# Editing a minibinder against PtsN

The target is the PTS IIA-like nitrogen regulatory protein PtsN: MKISELLAPERIRIAAEAGGKKRALEILSELLADTSQDLSRNQVFTSMLGRERLGSTAIGSGIAIPHGRIEGLEESIGAFIRLQDAVDFDAADGAPVDMLFALIVPSQCAEEHLNALAALAHMFSHADFCDMLRKAEGPEDICKLLRGFETEAQQSPA

The starting binder: GEEEERRLYERYLRRAARLLQELGNPVLRMGLEDYADDDDLTRSVVKYIVKRLGAPEEVIRRVEEEEDIAEVVKVLVDFLEEERRRRQ

Backbone model:
């Protein structure tokens, strides 16, 4: 799966301000919904907030992968924000979250969804790469970093 | 009865989620939580988890063959408890 194909510059914001978890999810919902005629902000927000109530989507080290299933969605889409100030996300490691990759997915295939989450977590497990994302100066730089990571990953399996 | 079986299912599910988190598998925990409202999808997710964690074929077959979804999740709990014990 190509993580870089989930994002576009208009769904990336790198100086976002949120006072807490709920506001961060609202920002991500706006980014996900505003580029599609078939999605509403409330539909996306309700799905992601509902999922977050089942258990935190923080994966540690200041990173969360908020997500939700959307009925009728044909393909997965993503949004990315980097927060000016990290917010509490109930992470197991206690770290507040400053980078969020939101993902909305079709409701039908669990294996593809888990593969997407695993690919994102694998990418975010690389501390040097996360440092580059935290230092990126704009949405286009984020997209370039993601494409570069995937090219390296596809060429490196032993 | 039925209500007791759902209570056992929820108990095992919470235990499996905690174990996955303790073992450093937040993605697998999230996947388990994502599909807990559908028994067929839960079975698929449990199968995915045990395969990804390298479970023996006997464990995978038990997940496929067990008819009671609470027992399916218990197979996962038992496997994860053994995994935790091995790492101590």
């Amino acid at each position: 799966m190509k993580i870089s194909e989930l994002l576009a510059p208009e769904r990336i914001r790198i100086a976002a301000e949120a006072g807490g978890k709920k506001r961060a999810l609202e920002i991500l919902s706006e980014l996900l919904a505003d580029t599609s005629q078939d999605l509403s902000r409330n539909q996306v927000f309700t799905s992601m907030l509902g999922r977050e109530r089942l258990g935190s989507t923080a994966i540690g080290s200041g990173i969360a992968i908020p997500h939700g299933r959307i009925e009728g969605l044909e393909e997965s889409i993503g949004a990315f924000i980097r927060l000016q100030d990290a917010v509490d996300f109930d992470a197991a490691d206690g770290a507040p979250v400053d980078m969020l990759f939101a993902l909305i997915v079709p409701s039908q295939c669990a294996e593809e969804h888990l593969n997407a989450l695993a690919a994102l977590a694998h990418m975010f497990s690389h501390a040097d790469f996360c440092d580059m994302l935290r230092k990126a100066e704009g949405p286009e730089d984020i997209c370039k970093l993601l494409r570069g990571f995937e090219t390296e990953a596809q060429q490196s399996p032993a | 009865g039925e209500e007791e079986e759902r209570r056992l299912y929820e108990r095992y599910l919470r235990r499996a989620a905690r174990l996955l988190q303790e073992l450093g598998n937040p993605v697998l925990r999230m996947g388990l939580e994502d599909y807990a409202d559908d028994d067929d999808l839960t079975r698929s997710v449990v199968k995915y988890i045990v395969k990804r964690l390298g479970a023996p074929e006997e464990v995978i077959r038990r997940v496929e063959e067990e008819e009671d979804i609470a027992e399916v999740v218990k197979v996962l709990v038992d496997f994860l408890e053994e995994e935790r014990r091995r790492r101590q």

All structures here are computer models, and all binding effects are predicted from them, not measured.

## Met30 to Asp, Glu33 to His, Tyr35 to Gln, Val45 to Ile

True or false: these binder edits strengthen binding.

Prediction: False; binding gets far weaker, and the starting design remains the incumbent.

On the binder's second helix, Met30 originally rests against target Thr57 and His67, Glu33 forms a salt bridge with target Arg51, and Tyr35 covers target Arg69, Ala110, His113 and Leu114. Val45, on the third helix, also meets that leucine. The candidate cannot be placed reliably, so lost packing and charge pairing are only plausible causes.

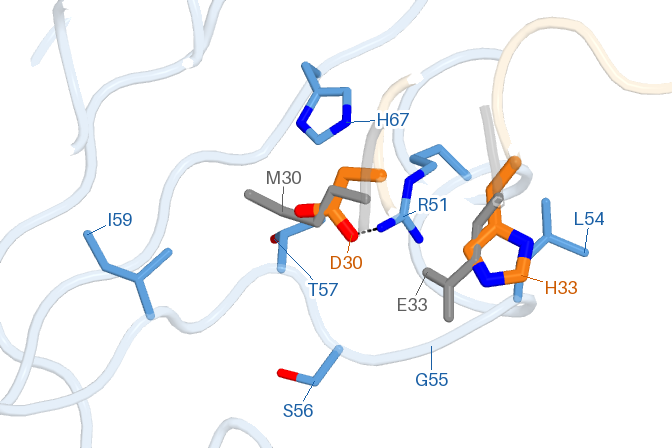
Met30 to Asp and Glu33 to His near target Arg51, Thr57 and His67, with old side chains gray, new ones orange and target residues blue. The close-ups each come from a single predicted structure, whose polar contacts are dashed; the description keeps to bonds found in a majority of the models.

## Arg29 to Ser, Tyr35 to Phe, Val45 to Ser, Tyr48 to Phe

Can you tell me whether this set improves or worsens binding?

Prediction: Worsens it; the incumbent stays.

Ser29 loses arginine's hydrogen bond to the backbone of target Ser56, and small, polar Ser45 only grazes target Leu114. Both phenylalanines still pack, but Phe48, lacking a hydroxyl, gives up the third helix's hydrogen bond to target Asn115. Any of these losses could contribute.

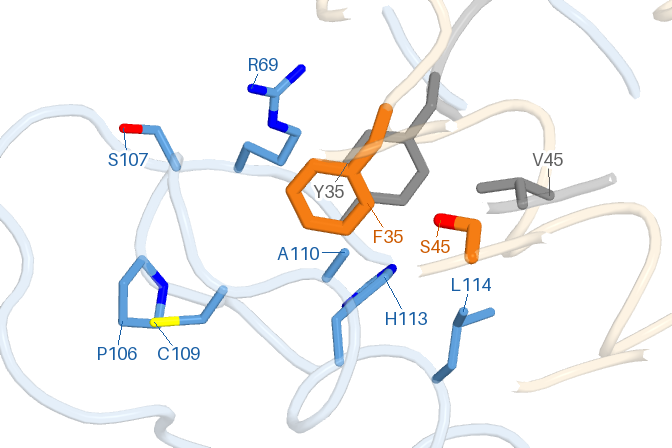
Tyr35 to Phe and Val45 to Ser near target Arg69, Ala110, His113 and Leu114.

## Val27 to Ala, Ser44 to Thr

What's the binding verdict on this pair?

Prediction: Favorable, with stronger binding. This candidate becomes the incumbent.

Ala27, on the second helix, keeps valine's contacts with target Leu117 and Ala118, while Met30 gains packing against target Ile59 and Leu117. Perhaps the smaller side chain lets the helix settle closer. Position 44, on the third helix, makes no lasting contact either way, though neither edit is tested alone.

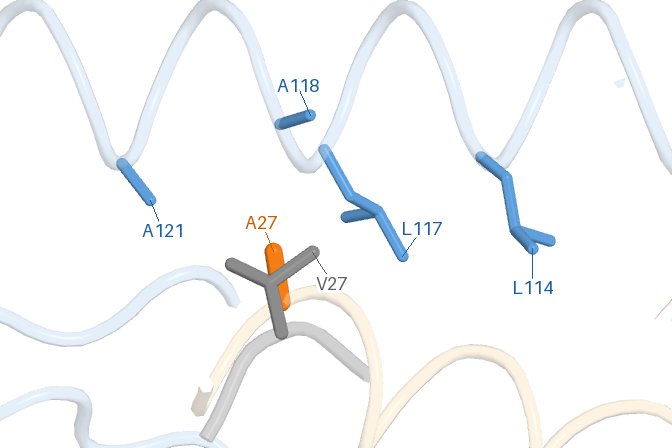
Val27 to Ala near target Leu117 and Ala118.

## Met30 to Ile, Asp34 to Ser, Val45 to Ala

Does this candidate still hold onto the target as well as before?

Prediction: No, it holds on far less well and is dropped.

Ile30 gains a backbone hydrogen bond to target Arg51 but loses target Ile59 and Ile65. One helical turn along, neutral Ser34 hydrogen-bonds to target Arg51 and His67, without aspartate's salt bridge. Ala45 scarcely reaches target Leu114, which Tyr35 also releases, possibly leaving that hydrophobic side chain poorly covered.

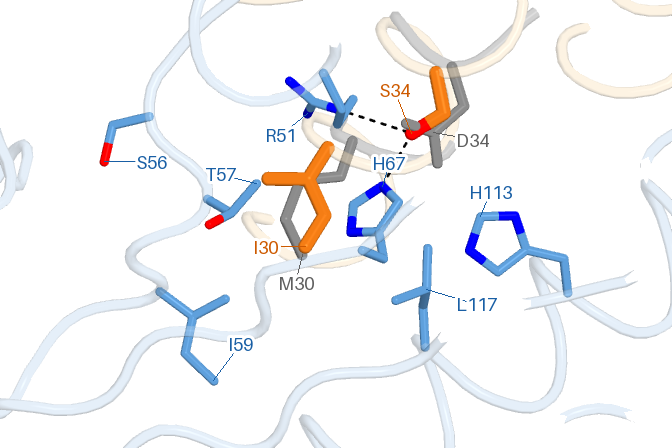
Met30 to Ile and Asp34 to Ser near target Arg51, Ile59 and His67.

## Gly31 to Tyr, Glu33 to Arg, Asp37 to Gly, Tyr48 to Gln

Would you estimate that these edits improve, impair or maintain binding?

Prediction: They likely impair it greatly; the incumbent stands.

Tyr31 adds second-helix packing against target Ala110, His113 and Leu114. However, Glu33's salt bridge to target Arg51 disappears, as does loop residue Asp37's to target Arg69, and Gln48 loses target Asn115. Added bulk apparently cannot repay those losses.

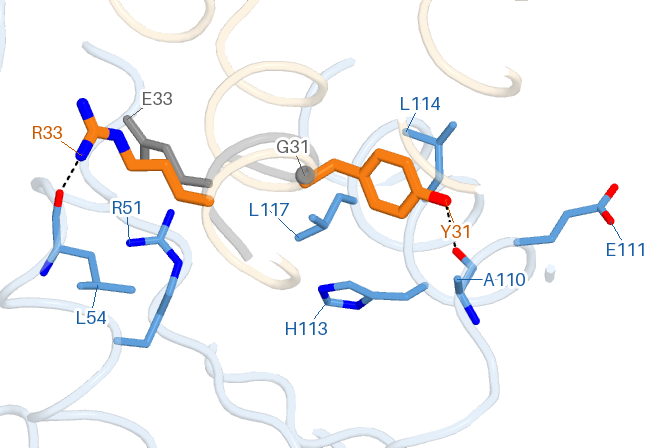
Gly31 to Tyr and Glu33 to Arg near target Arg51, Leu54, Ala110 and His113.

## Met30 to Thr, Tyr48 to Thr

How does this candidate stack up against the incumbent on binding?

Prediction: Far behind it, so neither edit is kept.

Met30 spans target Thr57, Ile59, Ile65, His67 and Leu117; Thr30 packs against only the histidine, though its backbone bonds to target Arg51. Thr48 loses target Asn115. Threonine may be too short and polar to replace these side chains.

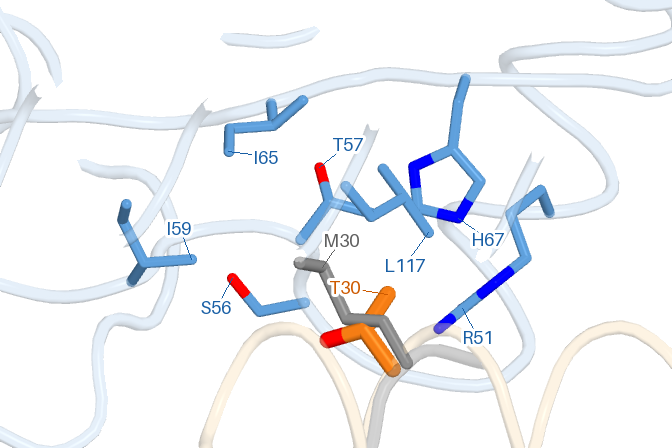
Met30 to Thr near target Thr57, Ile59, His67 and Leu117.

## Gln21 to Glu, Leu28 to Met, Arg52 to His, Ile60 to Val

True or false: this combination strengthens binding.

Prediction: True, binding improves, and all four edits join the incumbent.

Glu21, on the first helix, touches target Ala92 as glutamine does. Met28, on the second, newly brushes target Leu114 and Ala118. His52, on the third, stays peripheral, and Val60, on the fourth, has no stable contact. Ala27 even loses target Ala118. These contacts do not explain the gain.

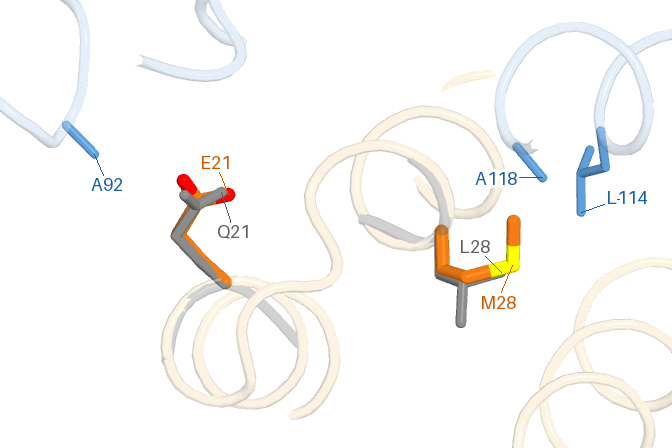
Gln21 to Glu and Leu28 to Met near target Ala92, Leu114 and Ala118.

## Arg29 to Ala, Gly31 to Leu, Glu33 to Trp, Tyr48 to Val

Can you tell me whether binding improves or worsens here?

Prediction: It worsens sharply; the incumbent stays.

Ala29 removes a like charge beside target Arg51, and Leu31 reaches target Leu117. Yet the hydrogen bonds from Arg29 to target Ser56 and from Tyr48 to target Asn115 vanish, along with Glu33's salt bridge. Those losses probably outweigh the benefits.

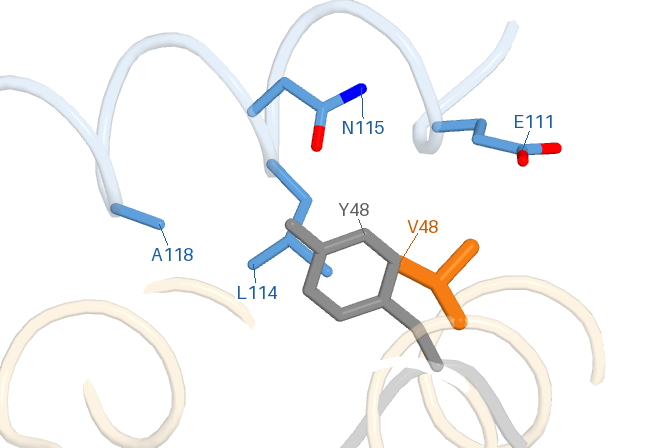
Tyr48 to Val near target Leu114 and Asn115.

## Met30 to Gly, Tyr35 to Leu, Leu41 to Val

What's the binding verdict on this trio?

Prediction: Unfavorable, with much weaker binding. The candidate is discarded.

No dependable bound arrangement emerges. Glycine removes Met30's packing side chain and tends to destabilize helices, while leucine lacks Tyr35's broad ring; either could matter. Leu41, on the third helix, only skims target Arg69 and Ala110 to begin with.

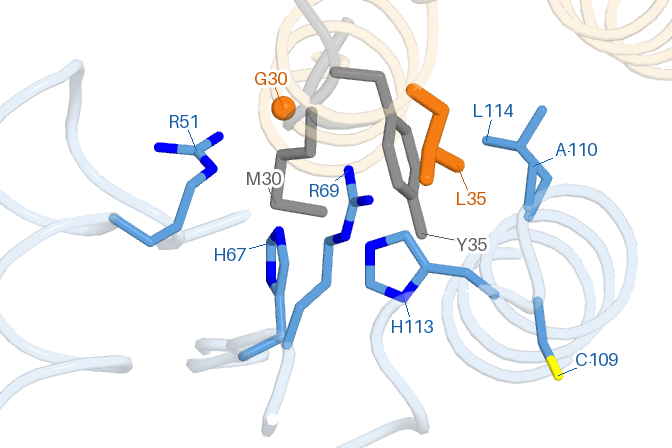
Met30 to Gly and Tyr35 to Leu near target His67, Arg69 and His113.

## Met30 to Ile, Asp34 to Ser, Ala36 to Lys

Does this candidate hold onto the target as well as the incumbent?

Prediction: Yes, and even better. It takes over.

Ile30 packs more narrowly than methionine, against target Thr57 and Leu117, and its backbone bonds to target Arg51. Ser34 again gives up the salt bridge but bonds to target Arg51 and His67. Loop residue Lys36 newly reaches target Leu54, plausibly using its hydrocarbon stem, and Tyr35 gains a hydrogen bond to target His113.

The same edits at 30 and 34 fare badly alongside Val45 to Ala. Keeping Val45 or adding Lys36 may explain the reversal, but the incumbent has also changed.

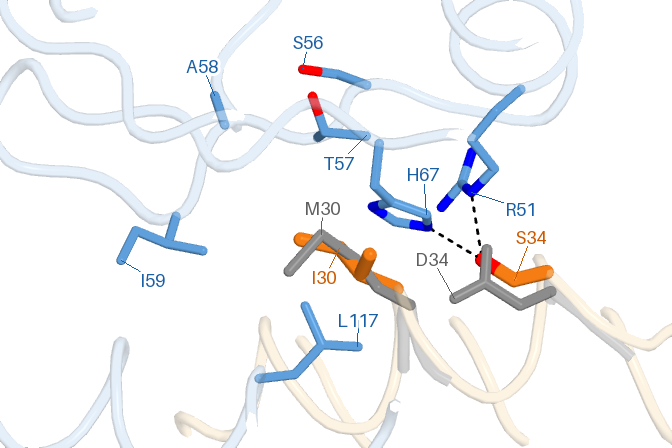
Met30 to Ile and Asp34 to Ser near target Arg51, Thr57, His67 and Leu117.

## Glu33 to Trp, Lys36 to Asp

What is your estimate: does this pair improve, impair or maintain binding?

Prediction: It likely impairs it severely and is set aside.

Trp33 lies against target Arg51 and Leu54 but cannot form a salt bridge, and Ser34 loses its bond to that arginine. Short, charged Asp36 hardly reaches the leucine. Aromatic packing seems insufficient compensation.

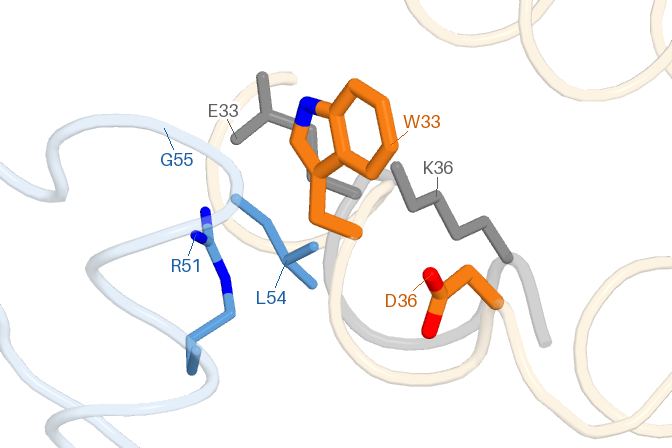
Glu33 to Trp and Lys36 to Asp near target Arg51 and Leu54.

## Pro26 to Val, Glu33 to Asp

Where does this candidate stand against the incumbent on binding?

Prediction: Far behind; the incumbent remains.

Val26, early in the second helix, loses proline's contact with target Ile59. Asp33 keeps the negative charge yet loses the salt bridge to target Arg51, suggesting that glutamate's extra length matters.

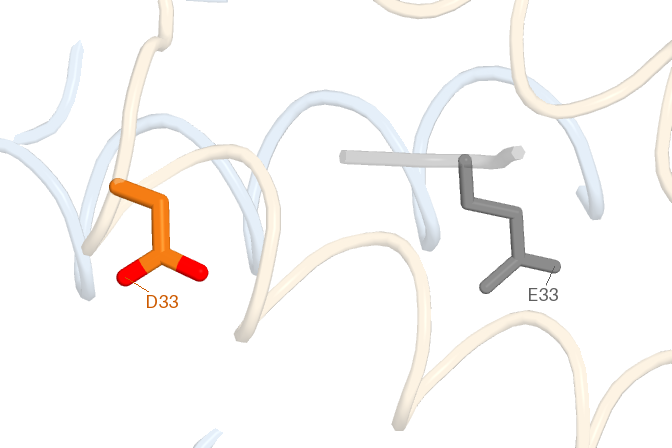
Glu33 to Asp, with the old binder laid onto the new pose and no target residue near enough to draw.

## Ala27 to Glu, Thr44 to Met, Val45 to Trp

True or false: these larger side chains strengthen binding.

Prediction: False; binding gets much weaker, and none is kept.

Glu27 trades target Leu117 for Ala121 and Ser125, Met44 gains packing against target Glu111 and Leu114, and Trp45 extends from target Leu114 to Leu117 and Ala118. The binder shifts, perhaps pushed by the bulk, separating Glu21 from target Ala92 and Pro26 from target Ile59.

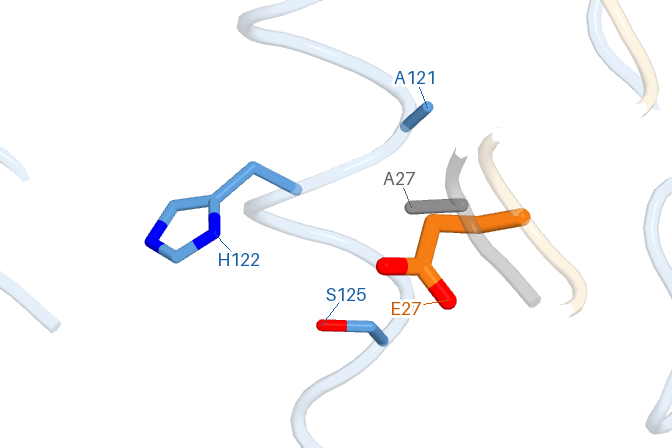
Ala27 to Glu near target Ala121, His122 and Ser125, with the old binder laid onto the new pose.

## Ala27 to Ile, Glu33 to Asn, Ser34 to Pro, Lys36 to Arg

Would you say these edits improve or worsen binding?

Prediction: They worsen it greatly; the incumbent holds.

The candidate's placement is uncertain, leaving only chemical inference. Asn33 lacks the charge to pair with target Arg51, while Pro34 removes serine's hydroxyl and may distort the helix. Ile27 might crowd target Leu117; Arg36's effect is unclear.

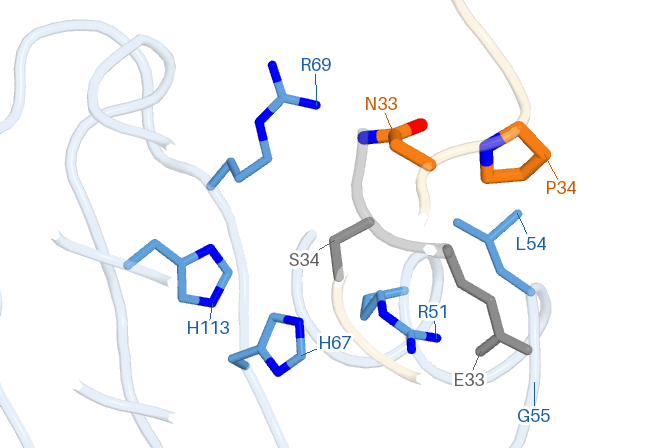
Ser34 to Pro and Glu33 to Asn near target Arg51, His67 and Arg69, with the candidate laid onto the incumbent's pose.

## Ile30 to Val, Ser34 to Met, Tyr35 to Gln, Lys36 to Ile

What's the binding verdict here?

Prediction: Unfavorable, with far weaker binding. The incumbent stays.

Val30 swaps target Leu117 for Ile59. Met34 packs against target His113 and Leu117 but forfeits serine's hydrogen bonds. Gln35 merely brushes target Arg69, and Ile36 loses target Leu54. Both polar anchoring and aromatic packing appear to suffer.

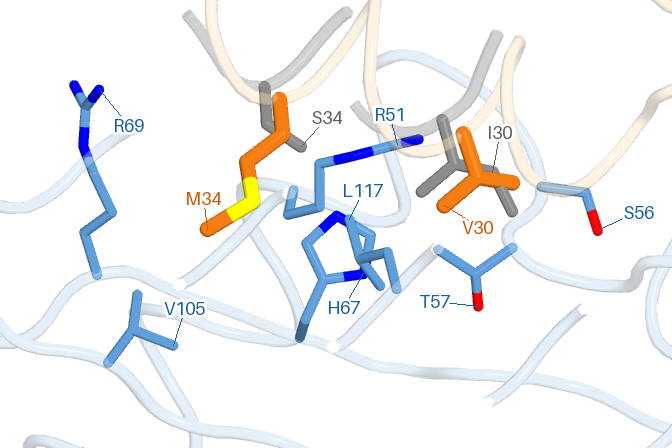
Ile30 to Val and Ser34 to Met near target Arg51, Thr57, His67 and Leu117.

## What the predictions favor

The best design overall, predicted to bind far better than the start: GEEEERRLYERYLRRAARLLEELGNPAMRIGLESYKDDDDLTRTVVKYIVKHLGAPEEVVRRVEEEEDIAEVVKVLVDFLEEERRRRQ

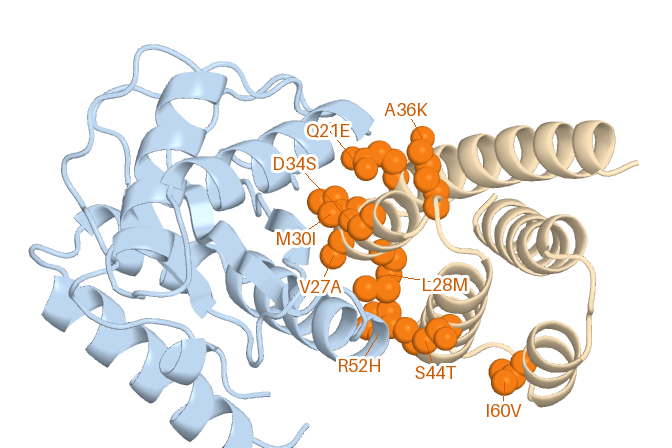
The final complex, with the target pale blue, the binder pale orange and side chains that differ from the start as orange spheres.

This binder carries forward Glu21, Ala27, Met28, Ile30, Ser34, Lys36, Thr44, His52 and Val60. Because edits always come in groups, individual preferences are inferences.

The second helix carries most of the interface. There the predictions favor Pro26 against target Ile59, a small residue at 27, and a substantial hydrophobic side chain at 30 against target Thr57 and Leu117. They favor glutamate's charge and reach at 33 for target Arg51, a compact hydrogen-bonding residue at 34 for target His67, and tyrosine at 35 against target Arg69 and His113.

In the loop, Lys36 suits target Leu54, and acidic Asp37 pairs with target Arg69. On the third helix, Val45 and Tyr48 cover target Leu114, with the tyrosine also bonding to target Asn115.

The predictions disfavor replacing Glu33 or either interface tyrosine, putting glycine or polar residues at 30, putting proline or methionine at 34, enlarging Ala27, and resizing Val45.